Tuning a nanobody against a DUF3303 protein

The target is a DUF3303 domain-containing protein from Chromatiales.

Target sequence: MKYLITISSRIGTEVPKPNDPPKLFAAVQAWNQLGLDEGRFDCVYGFSAGRGGVSIVNADSHEDLMRILRSSPMYHFANYDIQSLCDINTFWDIHLEAIS

Starting nanobody, numbered sequentially along the chain: EVKLVESGGGLVQPGGSLRLSCAASGSTYPLVPMGWYRQTPGKQRDLVADIYFEVLENYGDSVKGRFTISRDNTKNTVYLQMNSLKPEDTAVYYCYGFDSRSRDYWGQGTQVTVSS

Predicted structure:
């Protein structure tokens, strides 16, 4: 199953500050690359204006998605917006069936 | 099959030091994070330290400043240097690793005993 994940950073708000931001950010970069290399993420992009990003995540269930997100070094410093995705061709096949 | 093998536990006097090692095998991708939990009888496992790659370390409050975690990704091995040991550090120490496929792996545990 595919999920659209929009990530917003909570750093600089009411949450505890990270102890070592350069090490945190380097770990997040490596974690993202590991996910790309193993096919867990289809893509990962940061917002050009900063403070967040977006990815498409492959997970077997909602619970599997929760475990994937929790494994991120950024988990305690991020908010997640989650949308489930379907295949676009299947989407149109279903709509075409309804009008035939 | 993923396996975690701990070594380095034992008996030490208060104020002493021990170094624990944990080697991971059987994983296609690195386990991230890797680290150590400890448990005394009748209590839940507590996080001692974990490390993301070779870079980001996290520590439990009771060990901060006394324990240091490190990782050699080329050997897929984590180390825990335990200094200034106290009787309350007496526990079974479990190596822990997280698979990117959302699986927890645990070692068999190694006993650390701090007593005079």
């Amino acid at each position: 199953m595919k999920y659209l994940i929009t990530i917003s950073s909570r750093i600089g708000t009411e949450v505890p500050k990270p102890n070592d931001p350069p090490k945190l950010f380097a770990a997040v970069q490596a974690w993202n690359q590991l996910g790309l290399d193993e096919g867990r993420f289809d893509c990962v992009y940061g917002f050009s204006a900063g403070r967040g990003g977006v990815s498409i995540v492959n997970a077997d269930s909602h619970e599997d998605l929760m475990r994937i997100l929790r494994s991120s070094p950024m988990y305690h410093f991020a908010n997640y917006d989650i949308q489930s995705l379907c295949d676009i061709n299947t989407f149109w096949d279903i709509h075409l069936e309804a009008i035939s | 099959e993923v396996k975690l093998v701990e070594s380095g536990g034992g008996l030490v006097q208060p104020g002493g030091s021990l170094r624990l090692s944990c080697a991971a095998s059987g994983s296609t991708y690195p386990l991230v994070p890797m680290g150590w939990y400890r448990q005394t009888p009748g209590k839940q496992r507590d996080l001692v330290a974990d490390i993301y790659f070779e870079v980001l370390e996290n520590y439990g409050d009771s060990v901060k400043g006394r324990f240091t975690i490190s990782r050699d990704n080329t050997k897929n091995t984590v180390y825990l240097q335990m200094n200034s040991l106290k009787p309350e550090d007496t526990a079974v120490y479990y190596c822990y690793g997280f698979d990117s496929r959302s699986r927890d792996y645990w070692g068999q545990g190694t006993q650390v005993t701090v007593s005079s």

All structures and binding changes described here are computed, and none has been checked by measurement.

The first mutant changes the nanobody's Tyr52 to Val. This CDR2 tyrosine rests against the target's Ser71, Ser72 and Pro73 and hydrogen bonds to the Ser71 backbone. Predicted affinity falls, and the mutant has no reliable placement on the target. Valine is short and lacks a polar group, so it probably cannot replace either the packing or the bond.

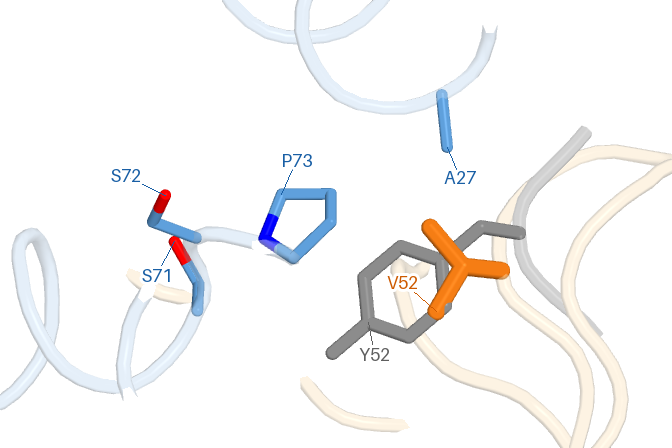
Tyr52 to Val near Ser71, Ser72 and Pro73, with the old side chain gray, the new one orange and target residues blue. These views use one predicted model apiece and draw its polar contacts as dashes; the description keeps to bonds found in a majority of the models.

The next substitution is Tyr52 to Trp, replacing the same contacts with target residues 71 to 73. It ranks worse than the starting design, and its position on the target is uncertain. An aromatic ring alone is apparently not enough: tryptophan is wider, and its hydrogen bond donor sits in a different place.

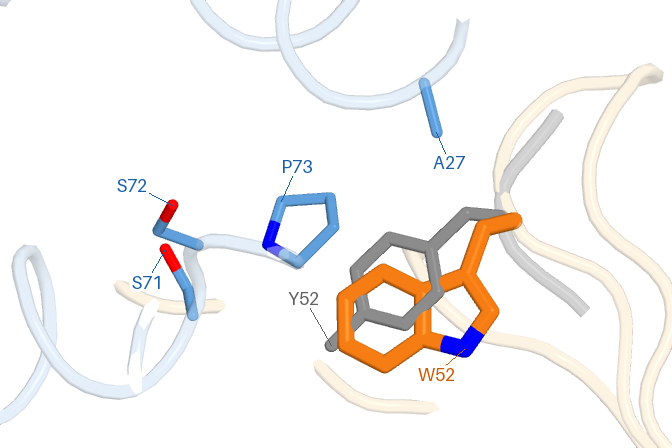
Tyr52 to Trp beside the target's Ser71, Ser72 and Pro73.

Tyr29 to Asp comes paired with Val55 to Ala. Tyr29, in CDR1, lies against the target's Leu34 and Glu38, while Val55, in CDR2, only grazes its Lys23. The pair underperforms in silico and yields no trustworthy complex. A negative charge near Glu38 could be unwelcome, but both substitutions also remove nonpolar surface, and their effects cannot be separated.

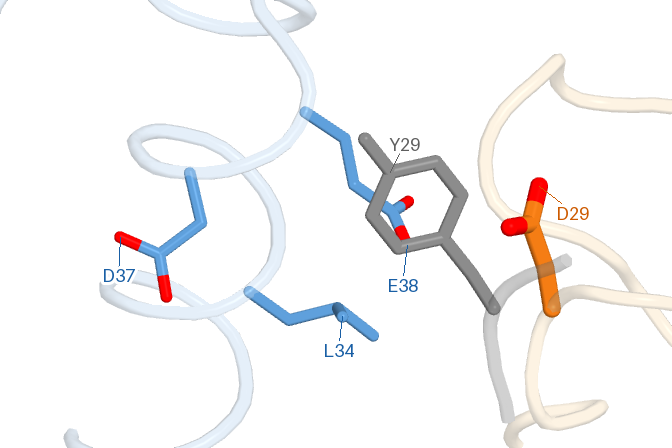
Tyr29 to Asp with the target's Leu34, Asp37 and Glu38.

In CDR3, Arg103 to Phe replaces a residue that just brushes the target's Arg67. Predicted affinity rises sharply, and this becomes the best design so far, so later mutants carry Phe103. The new ring packs against the target's Asp64, Arg67 and Ile68. The likely benefit is twofold: a positive charge leaves the neighborhood of Arg67, and a flat, nonpolar group covers Ile68 and the hydrocarbon portions of the charged side chains.

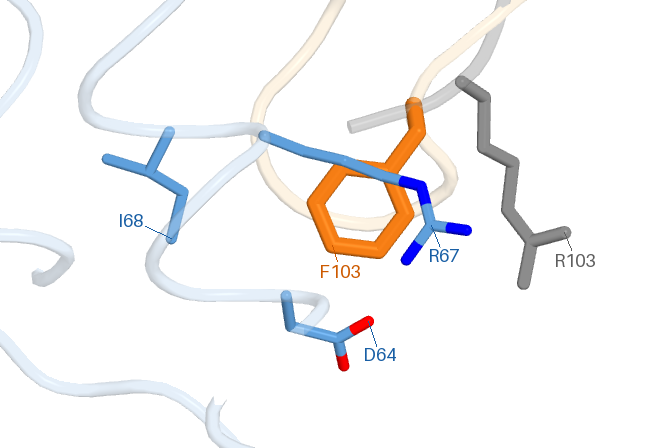
Arg103 to Phe next to the target's Asp64, Arg67 and Ile68.

Back in CDR2, a mutant combines Phe53 to Val with Val55 to Gln. Phe53 sits on the target's helical Ala30, Trp31 and Leu34, and Val55 now leans on its Lys23. This ranks far worse than the best design so far, with no dependable binding arrangement. Valine may cover too little of that hydrophobic patch, though the polar glutamine could contribute to the loss.

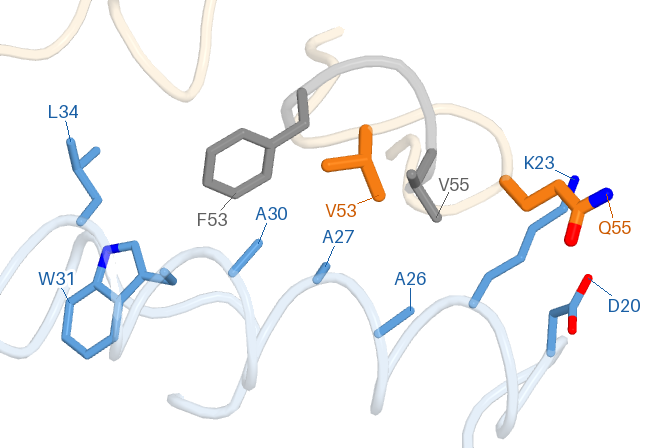
Phe53 to Val and Val55 to Gln, overlaid on the earlier pose, near the target's Lys23, Ala30, Trp31 and Leu34.

Another pair is Phe53 to Met and Leu56 to Ser. Alongside the patch under Phe53, Leu56 covers the target's Lys23, Leu24 and Ala27. Predicted affinity falls steeply, and the nanobody sits differently. Met53 still reaches Ala30, Trp31 and Leu34, but Ser56 makes no lasting contact. Losing the leucine's packing is a plausible cause, although a flexible methionine may also be a poor substitute for a rigid ring.

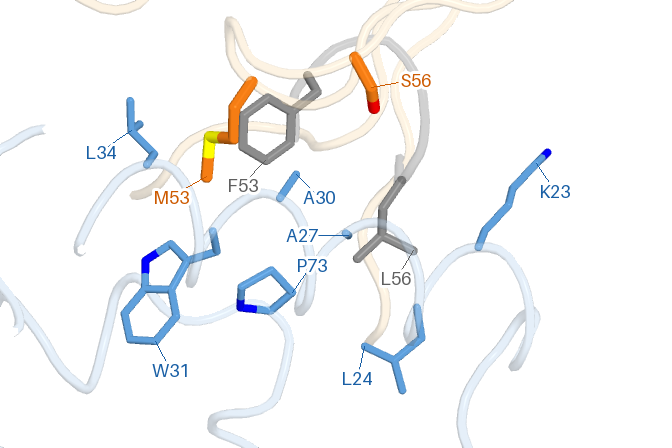
Phe53 to Met and Leu56 to Ser along the target's Lys23, Leu24, Ala27, Ala30, Trp31 and Leu34.

Phe53 to Leu then changes only the residue covering the target's Ala30, Trp31 and Leu34. It underperforms badly in silico, and no convincing complex emerges. With no second substitution involved, this shows that position 53 matters in its own right. Leucine is hydrophobic too, which suggests that the patch needs the breadth and shape of phenylalanine.

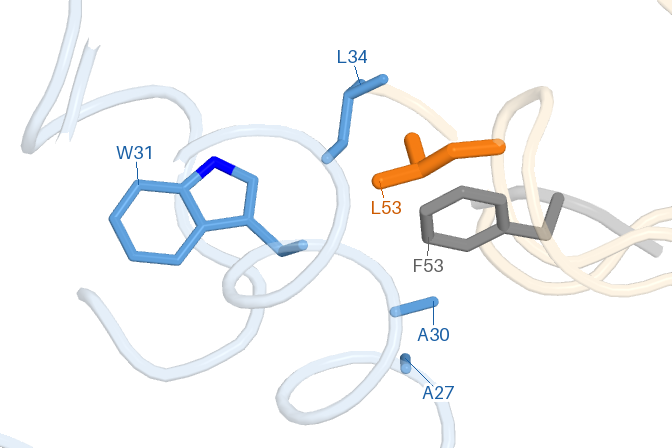
Phe53 to Leu facing the target's Ala30, Trp31 and Leu34.

Tyr29 to Phe and Tyr52 to Glu arrive together. In the best design so far, Tyr29 touches the target's Leu34, Asp37 and Glu38 and hydrogen bonds to the Asp37 backbone. Tyr52 keeps its bond and packing at target residues 71 to 73 and also reaches Trp31. The mutant ranks far worse and cannot be placed with confidence. Both hydroxyls are gone, and a charge replaces a ring at a partly nonpolar site. Any of these changes could be responsible.

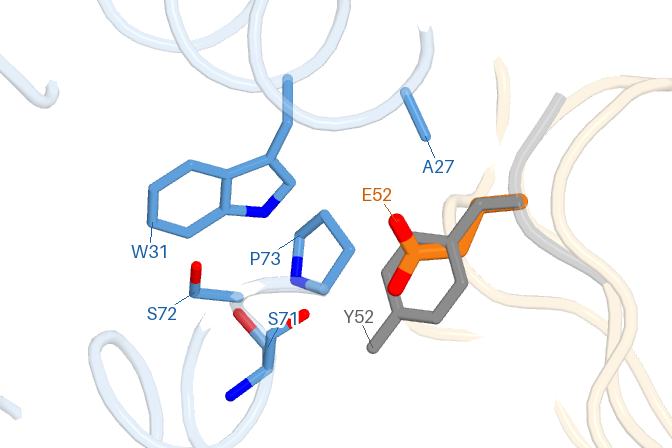
Tyr52 to Glu, overlaid on the earlier pose, with the target's Trp31, Ser71, Ser72 and Pro73.

Ser102 to Gly alters a CDR3 residue with no consistent target contact. Predicted affinity falls. The Gly102 backbone hydrogen bonds to the target's Arg67, and elsewhere the nanobody's Val32 reaches Trp31, Phe53 reaches Ala27, and Glu57 forms a salt bridge with Lys23. Meanwhile its Tyr29 loses the packing on Leu34 and Asp37 and the bond to the Asp37 backbone. Those losses, or the flexibility glycine adds to a loop, may outweigh the gains, but the contacts do not settle it.

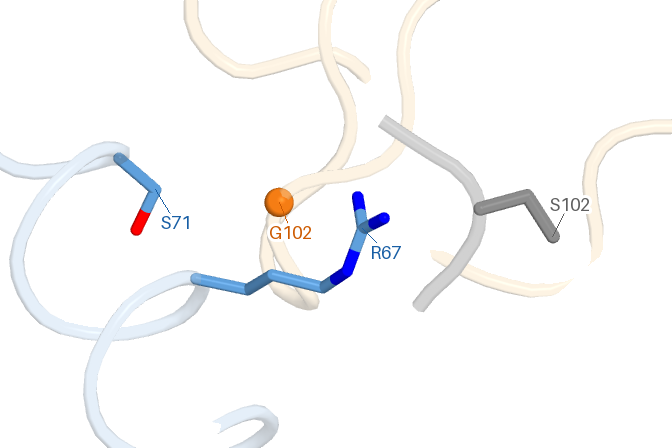
Ser102 to Gly near the target's Arg67 and Ser71, with the old nanobody overlaid on the new pose.

Tyr52 to Phe removes just the hydroxyl from the residue that bonds to the target's Ser71 backbone and touches Trp31, Ser71, Ser72 and Pro73. The mutant ranks worse. Phe52 keeps only the Pro73 contact, which suggests that the hydroxyl both supplies a hydrogen bond and holds the ring against its other neighbors.

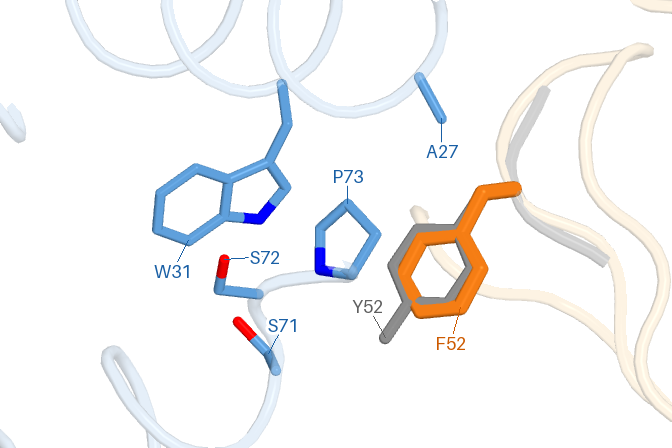
Tyr52 to Phe among the target's Trp31, Ser71, Ser72 and Pro73.

Ser100 to Tyr replaces a small CDR3 residue that hydrogen bonds to the target's Glu38 and nestles against Arg40. Predicted affinity drops a long way, and the binding mode becomes uncertain. Tyrosine also has a hydroxyl, but carries it much farther from the backbone, so it probably overshoots Glu38 and crowds the site.

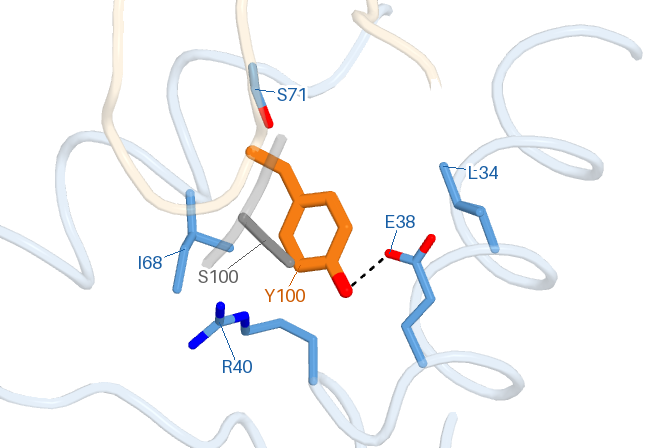
Ser100 to Tyr with the target's Leu34, Glu38 and Arg40.

The next mutant has Tyr29 to Val and Phe53 to Tyr. Both original residues touch the target's Leu34, with Tyr29 extending to Asp37 and Glu38, and Phe53 to Ala30 and Trp31. It underperforms in silico and adopts a different orientation. Tyr53 keeps the phenylalanine's partners, whereas Val29 has no stable contact. That points toward position 29, though a cost from the added hydroxyl at 53 cannot be excluded.

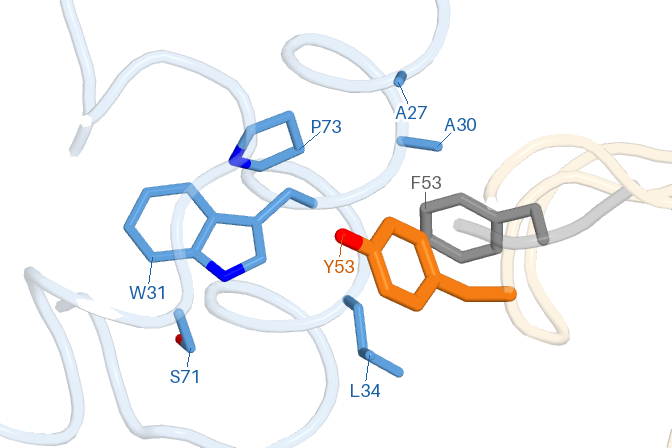
Phe53 to Tyr against the target's Ala30, Trp31 and Leu34.

Tyr52 to Ile puts a branched hydrocarbon in place of the ring that spans the target's Trp31 and residues 71 to 73. It ranks far worse, without a credible placement. Like valine, isoleucine presumably lacks the reach for this surface, and its side chain cannot bond to the Ser71 backbone.

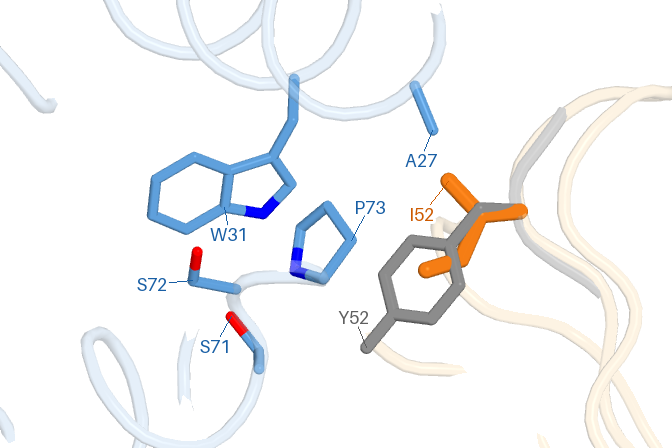
Tyr52 to Ile, overlaid on the earlier pose, beside the target's Trp31, Ser71, Ser72 and Pro73.

Val55 to Ile is combined with Glu57 to Pro. Val55 touches only the target's Lys23, and Glu57 has no persistent partner. Predicted affinity rises, and both substitutions join Phe103 in the best design so far. Ile55 spreads across the target's Lys23, Ala26 and Ala27, while Pro57 makes no steady contact. In CDR3, the Ser100 backbone gains a hydrogen bond to the target's Arg40, and Asp99 comes near the similarly charged Glu38. Extra nonpolar coverage of the helix may help, as may stiffening of CDR2 by proline, but neither substitution is tested alone.

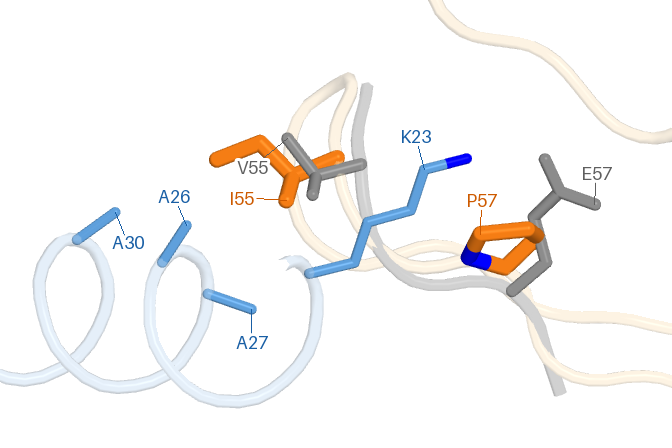
Val55 to Ile and Glu57 to Pro near the target's Lys23, Ala26 and Ala27.

Phe53 to Leu returns on this updated background, where the phenylalanine still covers the target's Ala30, Trp31 and Leu34. The mutant ranks far worse than the best design so far and again has no reliable placement. The added packing from Ile55 apparently cannot make up for losing the ring.

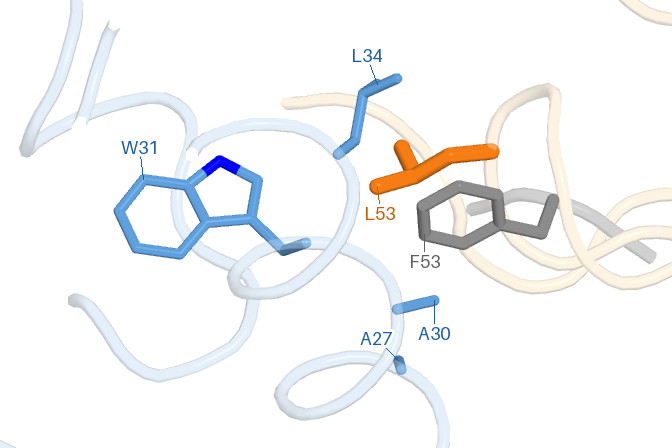
Phe53 to Leu with the target's Ala27, Ala30, Trp31 and Leu34.

Tyr52 to Trp also returns, now with Arg101 to Tyr. Tyr52 holds its contacts with target residues 71 to 73, while Arg101, in CDR3, hydrogen bonds to the target's Glu38 backbone and lies near the positively charged Arg40. Predicted affinity falls sharply, leaving the complex poorly defined. Trp52 was already unfavorable alone, so this says little about Tyr101, which removes a possible repulsion but may also give up a hydrogen bond.

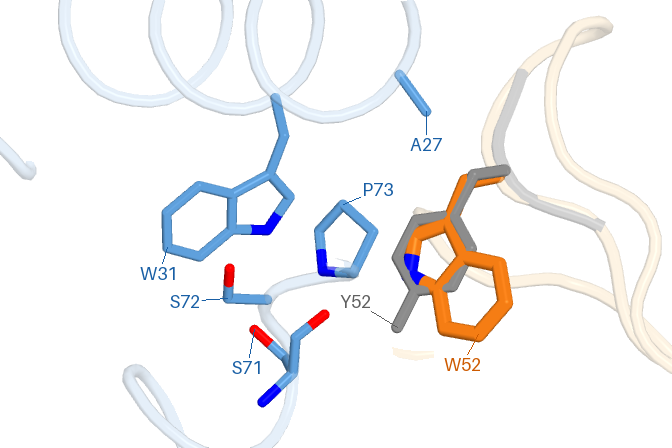
Tyr52 to Trp, overlaid on the earlier pose, near the target's Trp31, Ser71, Ser72 and Pro73.

The best design overall carries Val55 to Ile, Glu57 to Pro and Arg103 to Phe. It ranks far better than the start, and its modelled interface is moderately confident.

Final sequence: EVKLVESGGGLVQPGGSLRLSCAASGSTYPLVPMGWYRQTPGKQRDLVADIYFEILPNYGDSVKGRFTISRDNTKNTVYLQMNSLKPEDTAVYYCYGFDSRSFDYWGQGTQVTVSS

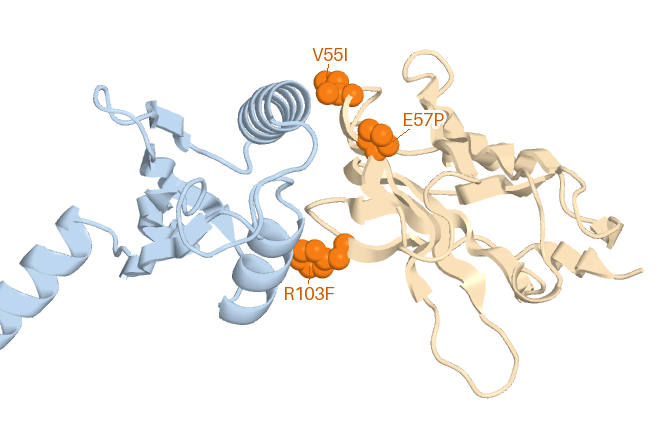
The final complex, with the target pale blue, the nanobody pale orange and the changed side chains as orange spheres.

Against this target, the predictions favor broad nonpolar coverage of the helix running from Lys23 to Leu34. The nanobody's Phe53 covers Ala30, Trp31 and Leu34, with Pro30 and Val32 also meeting Leu34, while Ile55 and Leu56 cover the Lys23 to Ala27 end. Ile55 is supported only in combination with Pro57. On the target's other contacted helix, the predictions prefer phenylalanine to arginine at nanobody position 103, where the final model places it against Asp64 and Arg67.

They also favor well-placed hydroxyls. Tyr52 bonds to the target's Ser71 backbone and outranks every replacement tried, and the compact Ser100 fits beside the target's Glu38 and Arg40. Tyr29, which bonds to the target's Asp37 backbone, looks worth keeping, although it is never changed alone. The changes to avoid, by these predictions, are replacing Tyr52 even with another aromatic, trading Phe53 for leucine, adding bulk at 100 and putting glycine at 102. Smaller or more polar residues at 55 and 56 also look risky, though that evidence comes only from paired substitutions.